Design review of a minibinder against a Treponema hemerythrin-like protein

The surface this binder covers on the hemerythrin-like metal-binding domain-containing protein from Treponema is mostly helical. A long helix near the target's C-terminus presents aromatic and aliphatic side chains among charged ones, and a neighboring helix extends the patch. All structures and binding outcomes here come from computation, with nothing measured.

Target sequence: MAEETKDTGEVNTGWVCWDKKLELGIPRIDSQHRKLVAMCNELHEALINRQKRSKGEWLVTVGDVLRQAVNYTQTHFADEEKLMKACGFSGYEAHKQRHKEFVHTITQVLIGFDEMTLTLGFDFADYLRDWILSHIAYEDKQYCPVMRSFYHALQEYSRRQHEASNTAMEPTQ

The starting binder, with 64 residues and three helices: QITFENLTKSEARRIVREAIRMAREEPGNPHGRTILSFAARNSVDFLADLFLILGGMDPEKDDQ

This is the structural model for those sequences.
Amino acid sequence: MAEETKDTGEVNTGWVCWDKKLELGIPRIDSQHRKLVAMCNELHEALINRQKRSKGEWLVTVGDVLRQAVNYTQTHFADEEKLMKACGFSGYEAHKQRHKEFVHTITQVLIGFDEMTLTLGFDFADYLRDWILSHIAYEDKQYCPVMRSFYHALQEYSRRQHEASNTAMEPTQ
Amino acid sequence: QITFENLTKSEARRIVREAIRMAREEPGNPHGRTILSFAARNSVDFLADLFLILGGMDPEKDDQ
């Protein structure tokens, strides 16, 4: 349950609230991270609403959220791995291994899904939240300085190129 | 000044190629070392894509 001051008519919009300190400053990756947090909240909401559904309906709902999470994290991890490889990030192999372990873990939950209980569901939701927040807050931030350095270097060279081109090409009026 | 919102892939590729050339002429420049480190691992086409992707880092939208 997200930490909110009230549980009455005040809207508690998420179990995990997006925090600006999670932002890496890479808009595409930040957008993907927000979606991962949203998937944590979708899972948690499905678990909280267990009593509003038959067990069959509940299993379908939770299973759909988990399958979407697997598919989306694989796409997201592929994008991150391309960035890390591009920059020669020294932690690339360890980071990629943690991605593989996470995908393996959530895939194993899907394989055994018919045995899902409410207790196992909440334990897994806690696992997802903790893994995703730790991954974003600590592991992903490790490659950000190299990415910012590359971007800044290209901006500076681009500025110099533009100035040189204008000088060489503009004996203008 | 160049704005990245108008940068094409062809322009990005040209900027990357020229940055690599300039960096080779400036061995003591930290910006140059960064460029050459990336160029050693990646094609110019991929670096152009990366430049465009990173250039989409807009200031915060409503929920950043």
């Amino acid at each position: 349950m997200a930490e909110e001051t009230k549980d009455t008519g005040e809207v508690n919009t998420g179990w995990v609230c997006w925090d600006k300190k999670l932002e890496l400053g890479i808009p595409r990756i930040d957008s993907q991270h927000r979606k991962l947090v949203a998937m944590c909240n979708e899972l948690h909401e499905a678990l909280i609403n267990r009593q509003k559904r038959s067990k069959g309906e509940w299993l379908v709902t939770v299973g759909d959220v988990l399958r979407q999470a697997v598919n989306y994290t694989q796409t997201h991890f592929a994008d991150e791995e391309k960035l890390m490889k591009a920059c020669g990030f020294s932690g690339y192999e360890a980071h990629k291994q943690r991605h593989k372990e996470f995908v393996h873990t959530i895939t194993q939950v899907l394989i055994g899904f018919d045995e899902m209980t409410l207790t196992l569901g909440f334990d897994f939701a806690d696992y997802l939240r903790d893994w995703i927040l730790s991954h974003i807050a600590y592991e992903d931030k490790q490659y950000c300085p190299v990415m910012r350095s590359f971007y800044h270097a290209l901006q500076e060279y681009s500025r110099r190129q533009h100035e040189a081109s204008n000088t060489a090409m503009e004996p203008t009026q | 000044q160049i704005t990245f919102e108008n940068l094409t892939k062809s322009e990005a590729r040209r900027i990357v190629r020229e940055a690599i050339r300039m960096a080779r002429e400036e061995p003591g420049n930290p910006h140059g070392r960064t460029i050459l480190s990336f160029a050693a691992r990646n094609s110019v086409d991929f670096l152009a894509d990366l430049f465009l992707i990173l250039g989409g880092m807009d200031p915060e939208k409503d929920d950043q």

Each trial makes one mutation in the reference, meaning the best binder so far, and is compared with it. A mutation is carried forward only where stated.

What p.Met57Glu does, basically, is leave predicted binding about as it was. Neither methionine nor glutamate keeps a lasting contact with the target from this loop position.

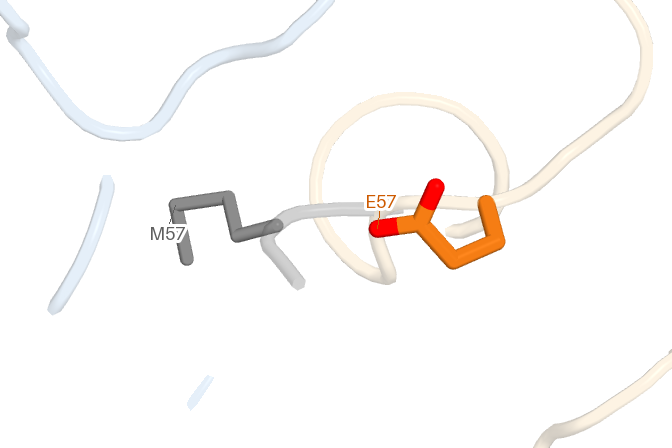
The site of p.Met57Glu, old binder overlaid on the new pose, with the old side chain gray, the new one orange, and no target residue (otherwise blue) close enough to draw. The close-ups each come from a single predicted structure, whose polar contacts are dashed; the discussion ignores those that don't recur across predictions.

The mutation p.Phe46Leu likely disfavors complex formation, and strongly. The phenylalanine in helix 3 rests against target Lys82 and Ala86, whereas the leucine variant cannot be placed reliably. The broad ring may cover this surface in a way leucine cannot.

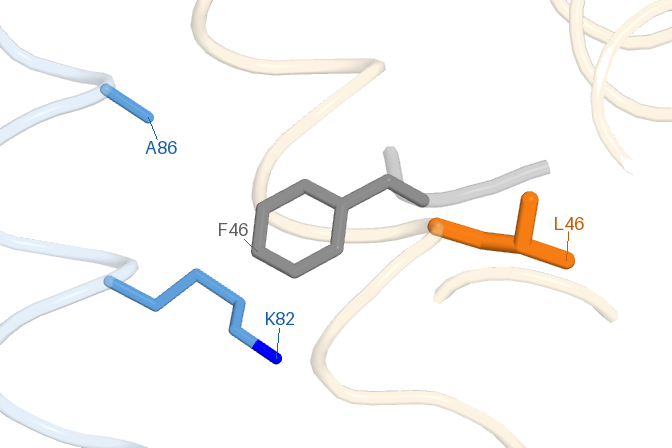
The site of p.Phe46Leu, with target Lys82 and Ala86.

With p.Asp62Ala, predicted binding improves, and the variant becomes the reference. The loop aspartate has no stable partner, and alanine only grazes target Arg148. Elsewhere, binder Phe4, Ala23 and Leu50 gain contacts with target Leu154, Tyr157 and Ala86, respectively, while binder Ile15 leaves target Ser158 and Gln161. The benefit may therefore be indirect.

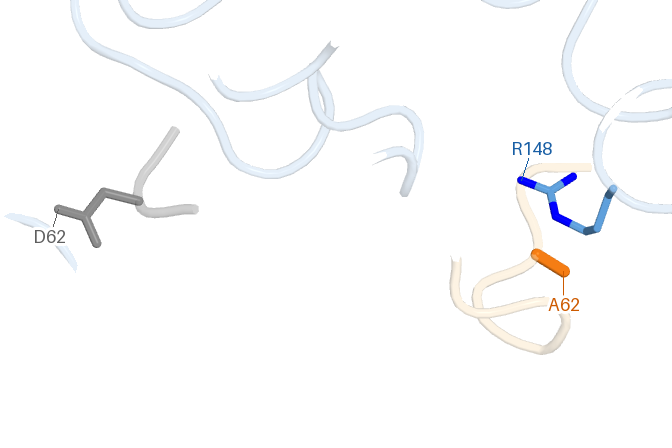
The site of p.Asp62Ala, old binder overlaid on the new pose, with target Arg148.

For p.Glu26Gln, the computed call on binding is unfavorable. The loop glutamate forms a hydrogen bond with target Tyr157 and a salt bridge with Arg160, while glutamine merely brushes Tyr157. The two are similar in size, so the missing charge probably matters.

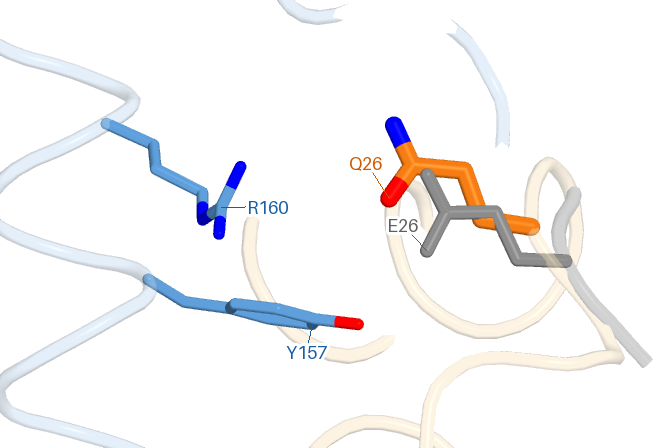
The site of p.Glu26Gln, with target Tyr157 and Arg160.

What p.Phe38Trp does is reduce predicted binding. The phenylalanine in helix 2 nestles among target Ala86, Cys87, Val146, Met147 and Phe150. Tryptophan keeps all but Met147, and contacts shift farther away, suggesting that the larger ring changes how the binder sits.

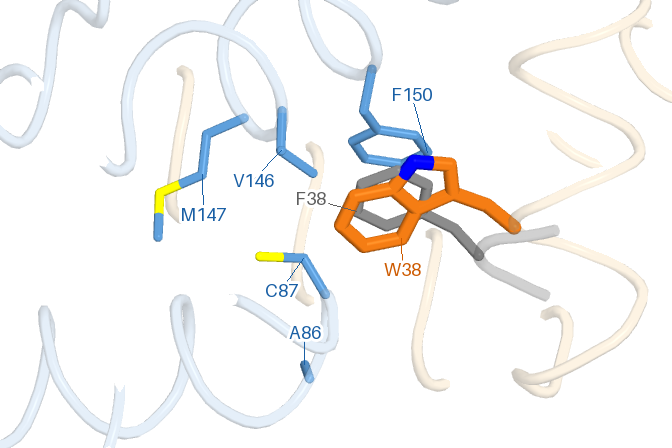
The site of p.Phe38Trp, with target Ala86, Cys87, Val146, Met147 and Phe150.

The mutation p.Asp49Glu likely leaves complex formation unaffected. In helix 3, aspartate hardly reaches target Lys82, while the longer glutamate forms a salt bridge with it. The bridge from binder Lys61 to target Glu23 disappears, and the exchange brings no evident advantage.

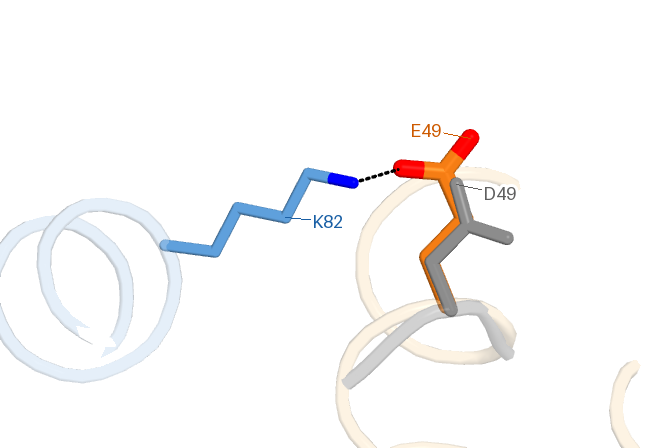
The site of p.Asp49Glu, with target Lys82.

With p.Leu50His, modelled binding worsens sharply. The leucine in helix 3 fits against target Leu83, Ala86, Met147 and Phe150, spanning both helices. Histidine retains only Leu83 and Ala86, and its flat, polar ring seems poorly suited to this hydrophobic site.

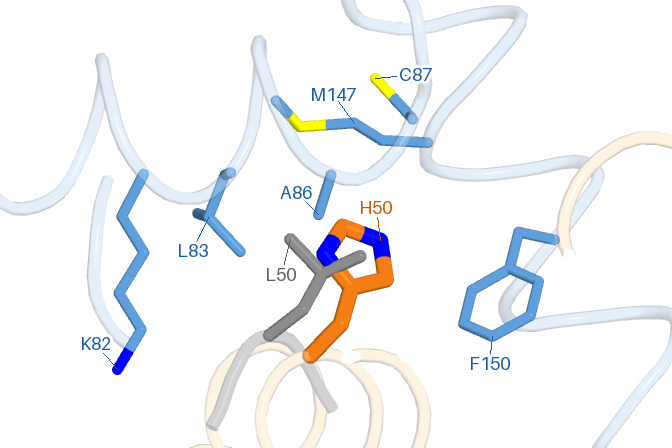
The site of p.Leu50His, with target residues including Leu83, Ala86, Met147 and Phe150.

For p.Asn29Asp, the predicted effect on binding is unfavorable. The loop asparagine only skims target Tyr157 and Arg160, whereas aspartate hydrogen-bonds to the first and forms a salt bridge with the second. Binder Glu26 loses its own bond to that tyrosine. Two nearby carboxylates may compete for the same partners.

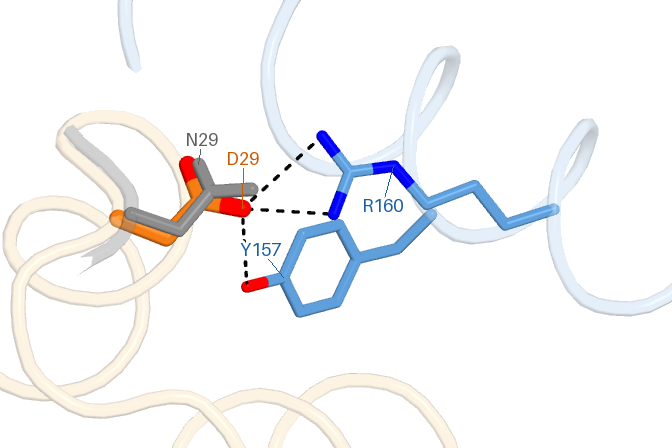
The site of p.Asn29Asp, with target Tyr157 and Arg160.

What p.Gln1Asn does is leave expected binding much the same. The terminal glutamine has only a glancing contact with target Arg159, so little seems to be lost when asparagine finds no regular partner.

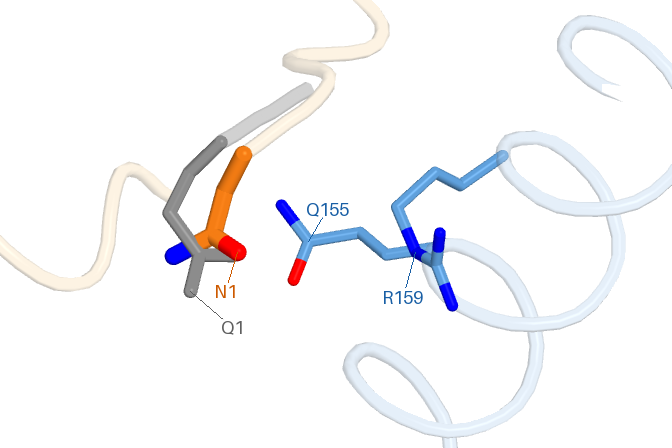
The site of p.Gln1Asn, with target Gln155 and Arg159.

The mutation p.Gly55Val likely disfavors complex formation. Glycine, just after helix 3, lightly touches target Pro27 and Tyr151. Valine packs against that tyrosine, but binder Gly56 loses its backbone hydrogen bond to it, and binder Met57 leaves target Ile26. The loop may need glycine's backbone freedom.

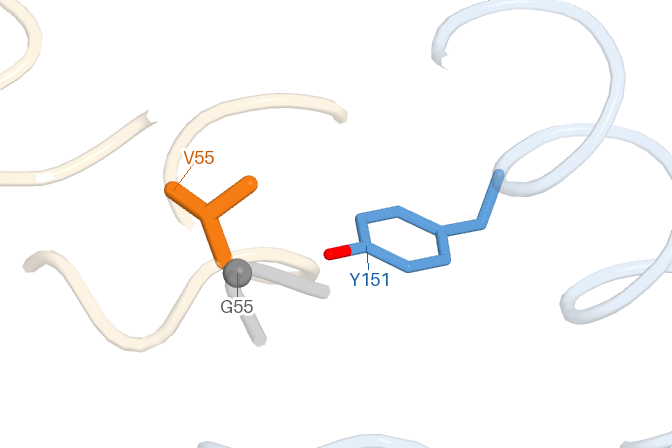
The site of p.Gly55Val, with target Tyr151.

With p.Phe4Leu, predicted binding holds. The loop phenylalanine lies against target Tyr151, Leu154, Gln155 and Ser158, and leucine keeps only Gln155. Binder Ile15 regains target Ser158 and Gln161, which may compensate, or the ring's contacts may simply contribute little.

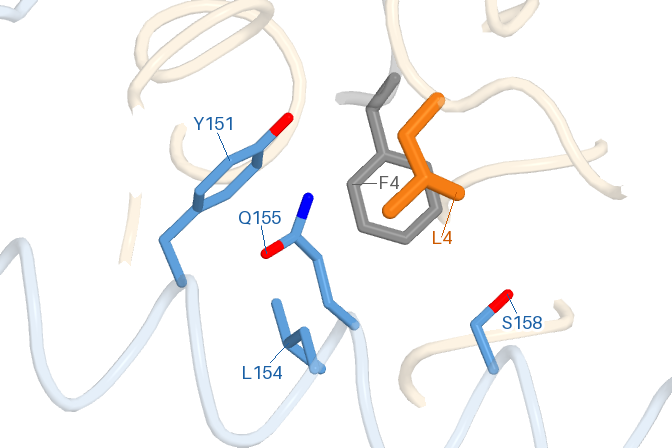
The site of p.Phe4Leu, with target Tyr151, Leu154, Gln155 and Ser158.

For p.Ala23Met, the computed call is strongly unfavorable. The alanine in helix 1 sits against target Tyr157, and with methionine no dependable bound arrangement emerges. A plausible reading is that there is room here only for a small side chain.

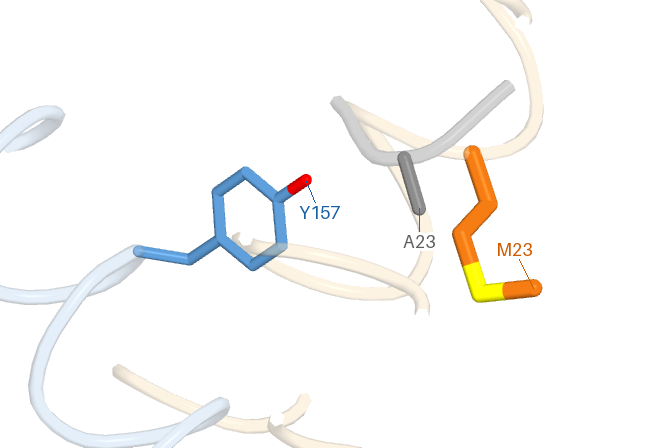
The site of p.Ala23Met, variant overlaid on the earlier pose, with target Tyr157.

What p.Glu26Asp does is weaken predicted binding. Aspartate preserves the salt bridge to target Arg160 but lacks the hydrogen bond to Tyr157. Taken with the glutamine variant, this suggests that the position needs both charge and reach.

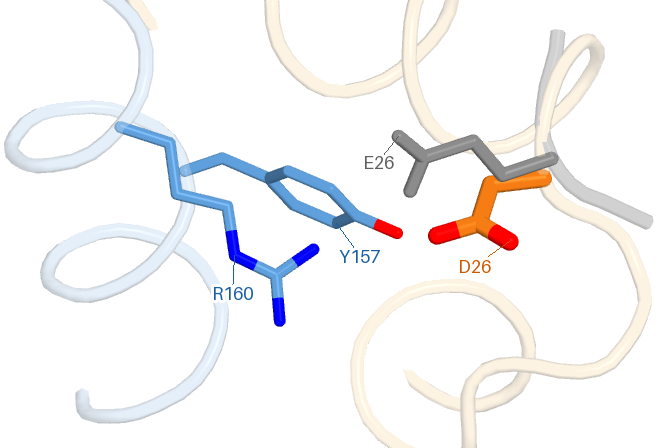
The site of p.Glu26Asp, with target Tyr157 and Arg160.

The mutation p.His31Trp likely works against complex formation. The histidine in helix 2 meets target His152, Ala153, Glu156 and Tyr157. Tryptophan keeps only Ala153 and Glu156, and binder Ala23 also parts from target Tyr157, as though the larger ring cannot settle as closely.

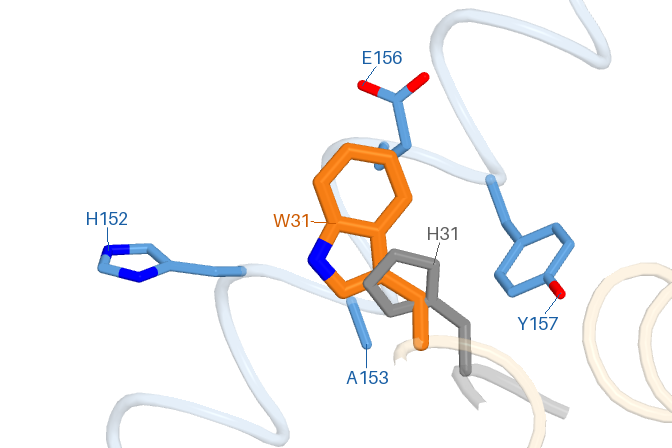
The site of p.His31Trp, with target His152, Ala153, Glu156 and Tyr157.

With p.Gln1Tyr, modelled binding stays about level. Tyrosine gives up glutamine's faint contact with target Arg159 and establishes none of its own, again suggesting a tolerant terminus.

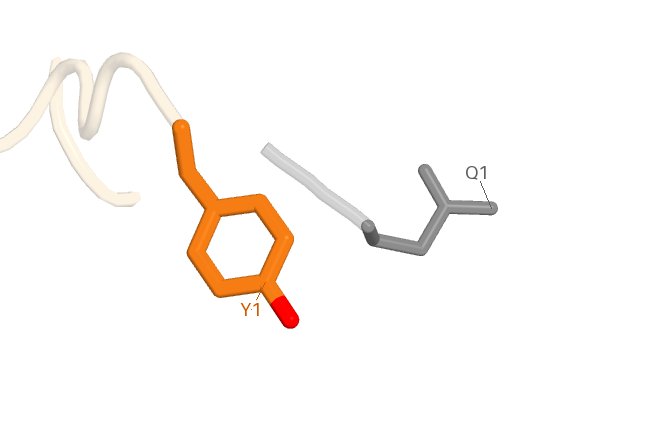
The site of p.Gln1Tyr, old binder overlaid on the new pose, with no target residue near enough to draw.

For p.Leu50Val, the predicted effect is highly unfavorable. Leucine reaches target Leu83, Ala86, Met147 and Phe150, while the valine variant has no trustworthy placement. Valine is shorter and branches nearer the backbone, so hydrophobicity without leucine's shape appears insufficient.

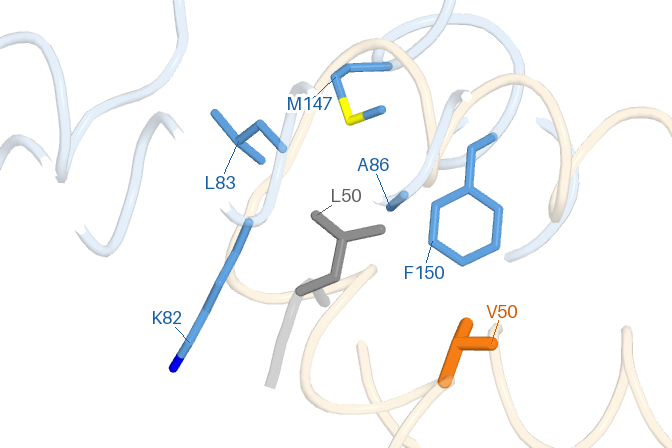
The site of p.Leu50Val, variant overlaid on the earlier pose, with target Lys82, Leu83, Ala86, Met147 and Phe150.

What p.Phe51Leu does is boost predicted binding, and this variant becomes the reference. Both side chains contact target Tyr151 and Leu154 from helix 3. The gains lie in the following loop, where binder Met57 and Asp58 form backbone hydrogen bonds with target Tyr151 and Gly25, respectively. Binder Lys61 trades its salt bridge with target Glu23 for packing, and binder Glu26 loses its hydrogen bond to target Tyr157. The smaller leucine may let the tail lie closer to the target.

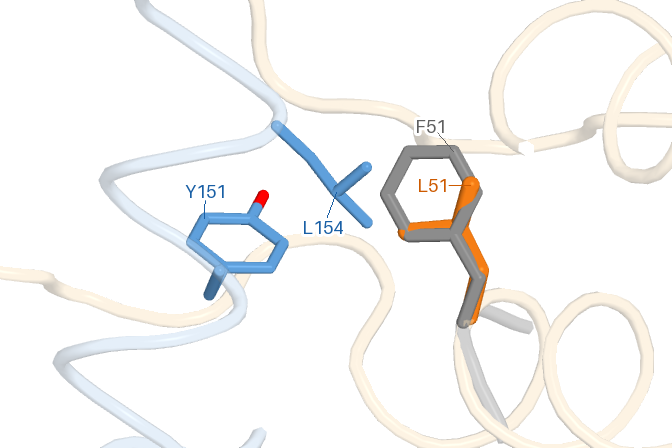
The site of p.Phe51Leu, with target Tyr151 and Leu154.

The mutation p.Phe46Glu likely disfavors complex formation. In this reference, phenylalanine covers target Lys82, Lys85 and Ala86. Glutamate makes no persistent contact despite the nearby positive charges, and a new salt bridge from binder Asp58 to target Arg28 does not make up the loss. The lysines seem to serve here as a packing surface, through their hydrocarbon stems.

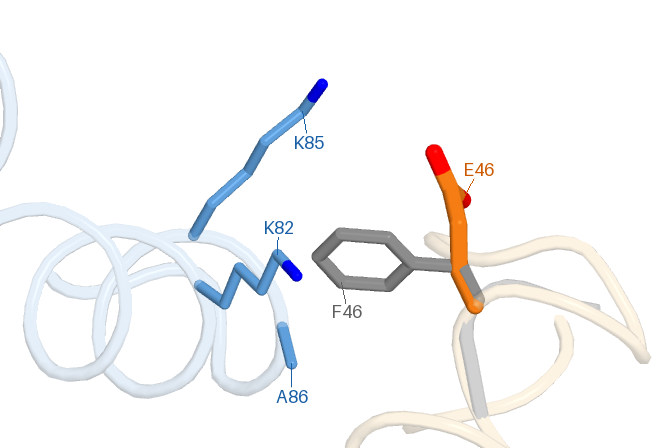
The site of p.Phe46Glu, with target Lys82, Lys85 and Ala86.

The best design overall is p.Phe51Leu + p.Asp62Ala, which is predicted to bind far better than the start and has a confidently modelled interface.

Final sequence: QITFENLTKSEARRIVREAIRMAREEPGNPHGRTILSFAARNSVDFLADLLLILGGMDPEKADQ

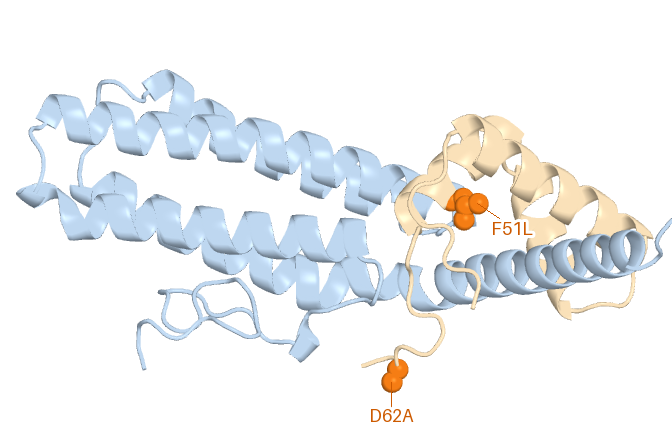
The whole final complex, target pale blue and binder pale orange, with side chains that differ from the start as orange spheres.

Against this target, the predictions favor a closely fitted hydrophobic center. Binder Ile35, Phe38, Leu47, Leu50 and Leu54 surround target Phe150, although only positions 38 and 50 are tested. Of the residues tried, phenylalanine does best at binder positions 38 and 46, and leucine at 50 and 51. Around target Tyr157 and Arg160, the preferred binder residues are a small Ala23, a long and acidic Glu26, a neutral Asn29 and a compact His31. In the binder's tail, the predictions favor glycine at 55 and alanine over aspartate at 62, while positions 1, 4, 49 and 57 tolerate the substitutions tried.

The largest predicted penalties come from histidine or valine at binder position 50, methionine at 23 and leucine at 46. The predictions also argue against tryptophan at 31 or 38 and glutamate at 46, and they give no reason to add a salt bridge at the expense of existing packing.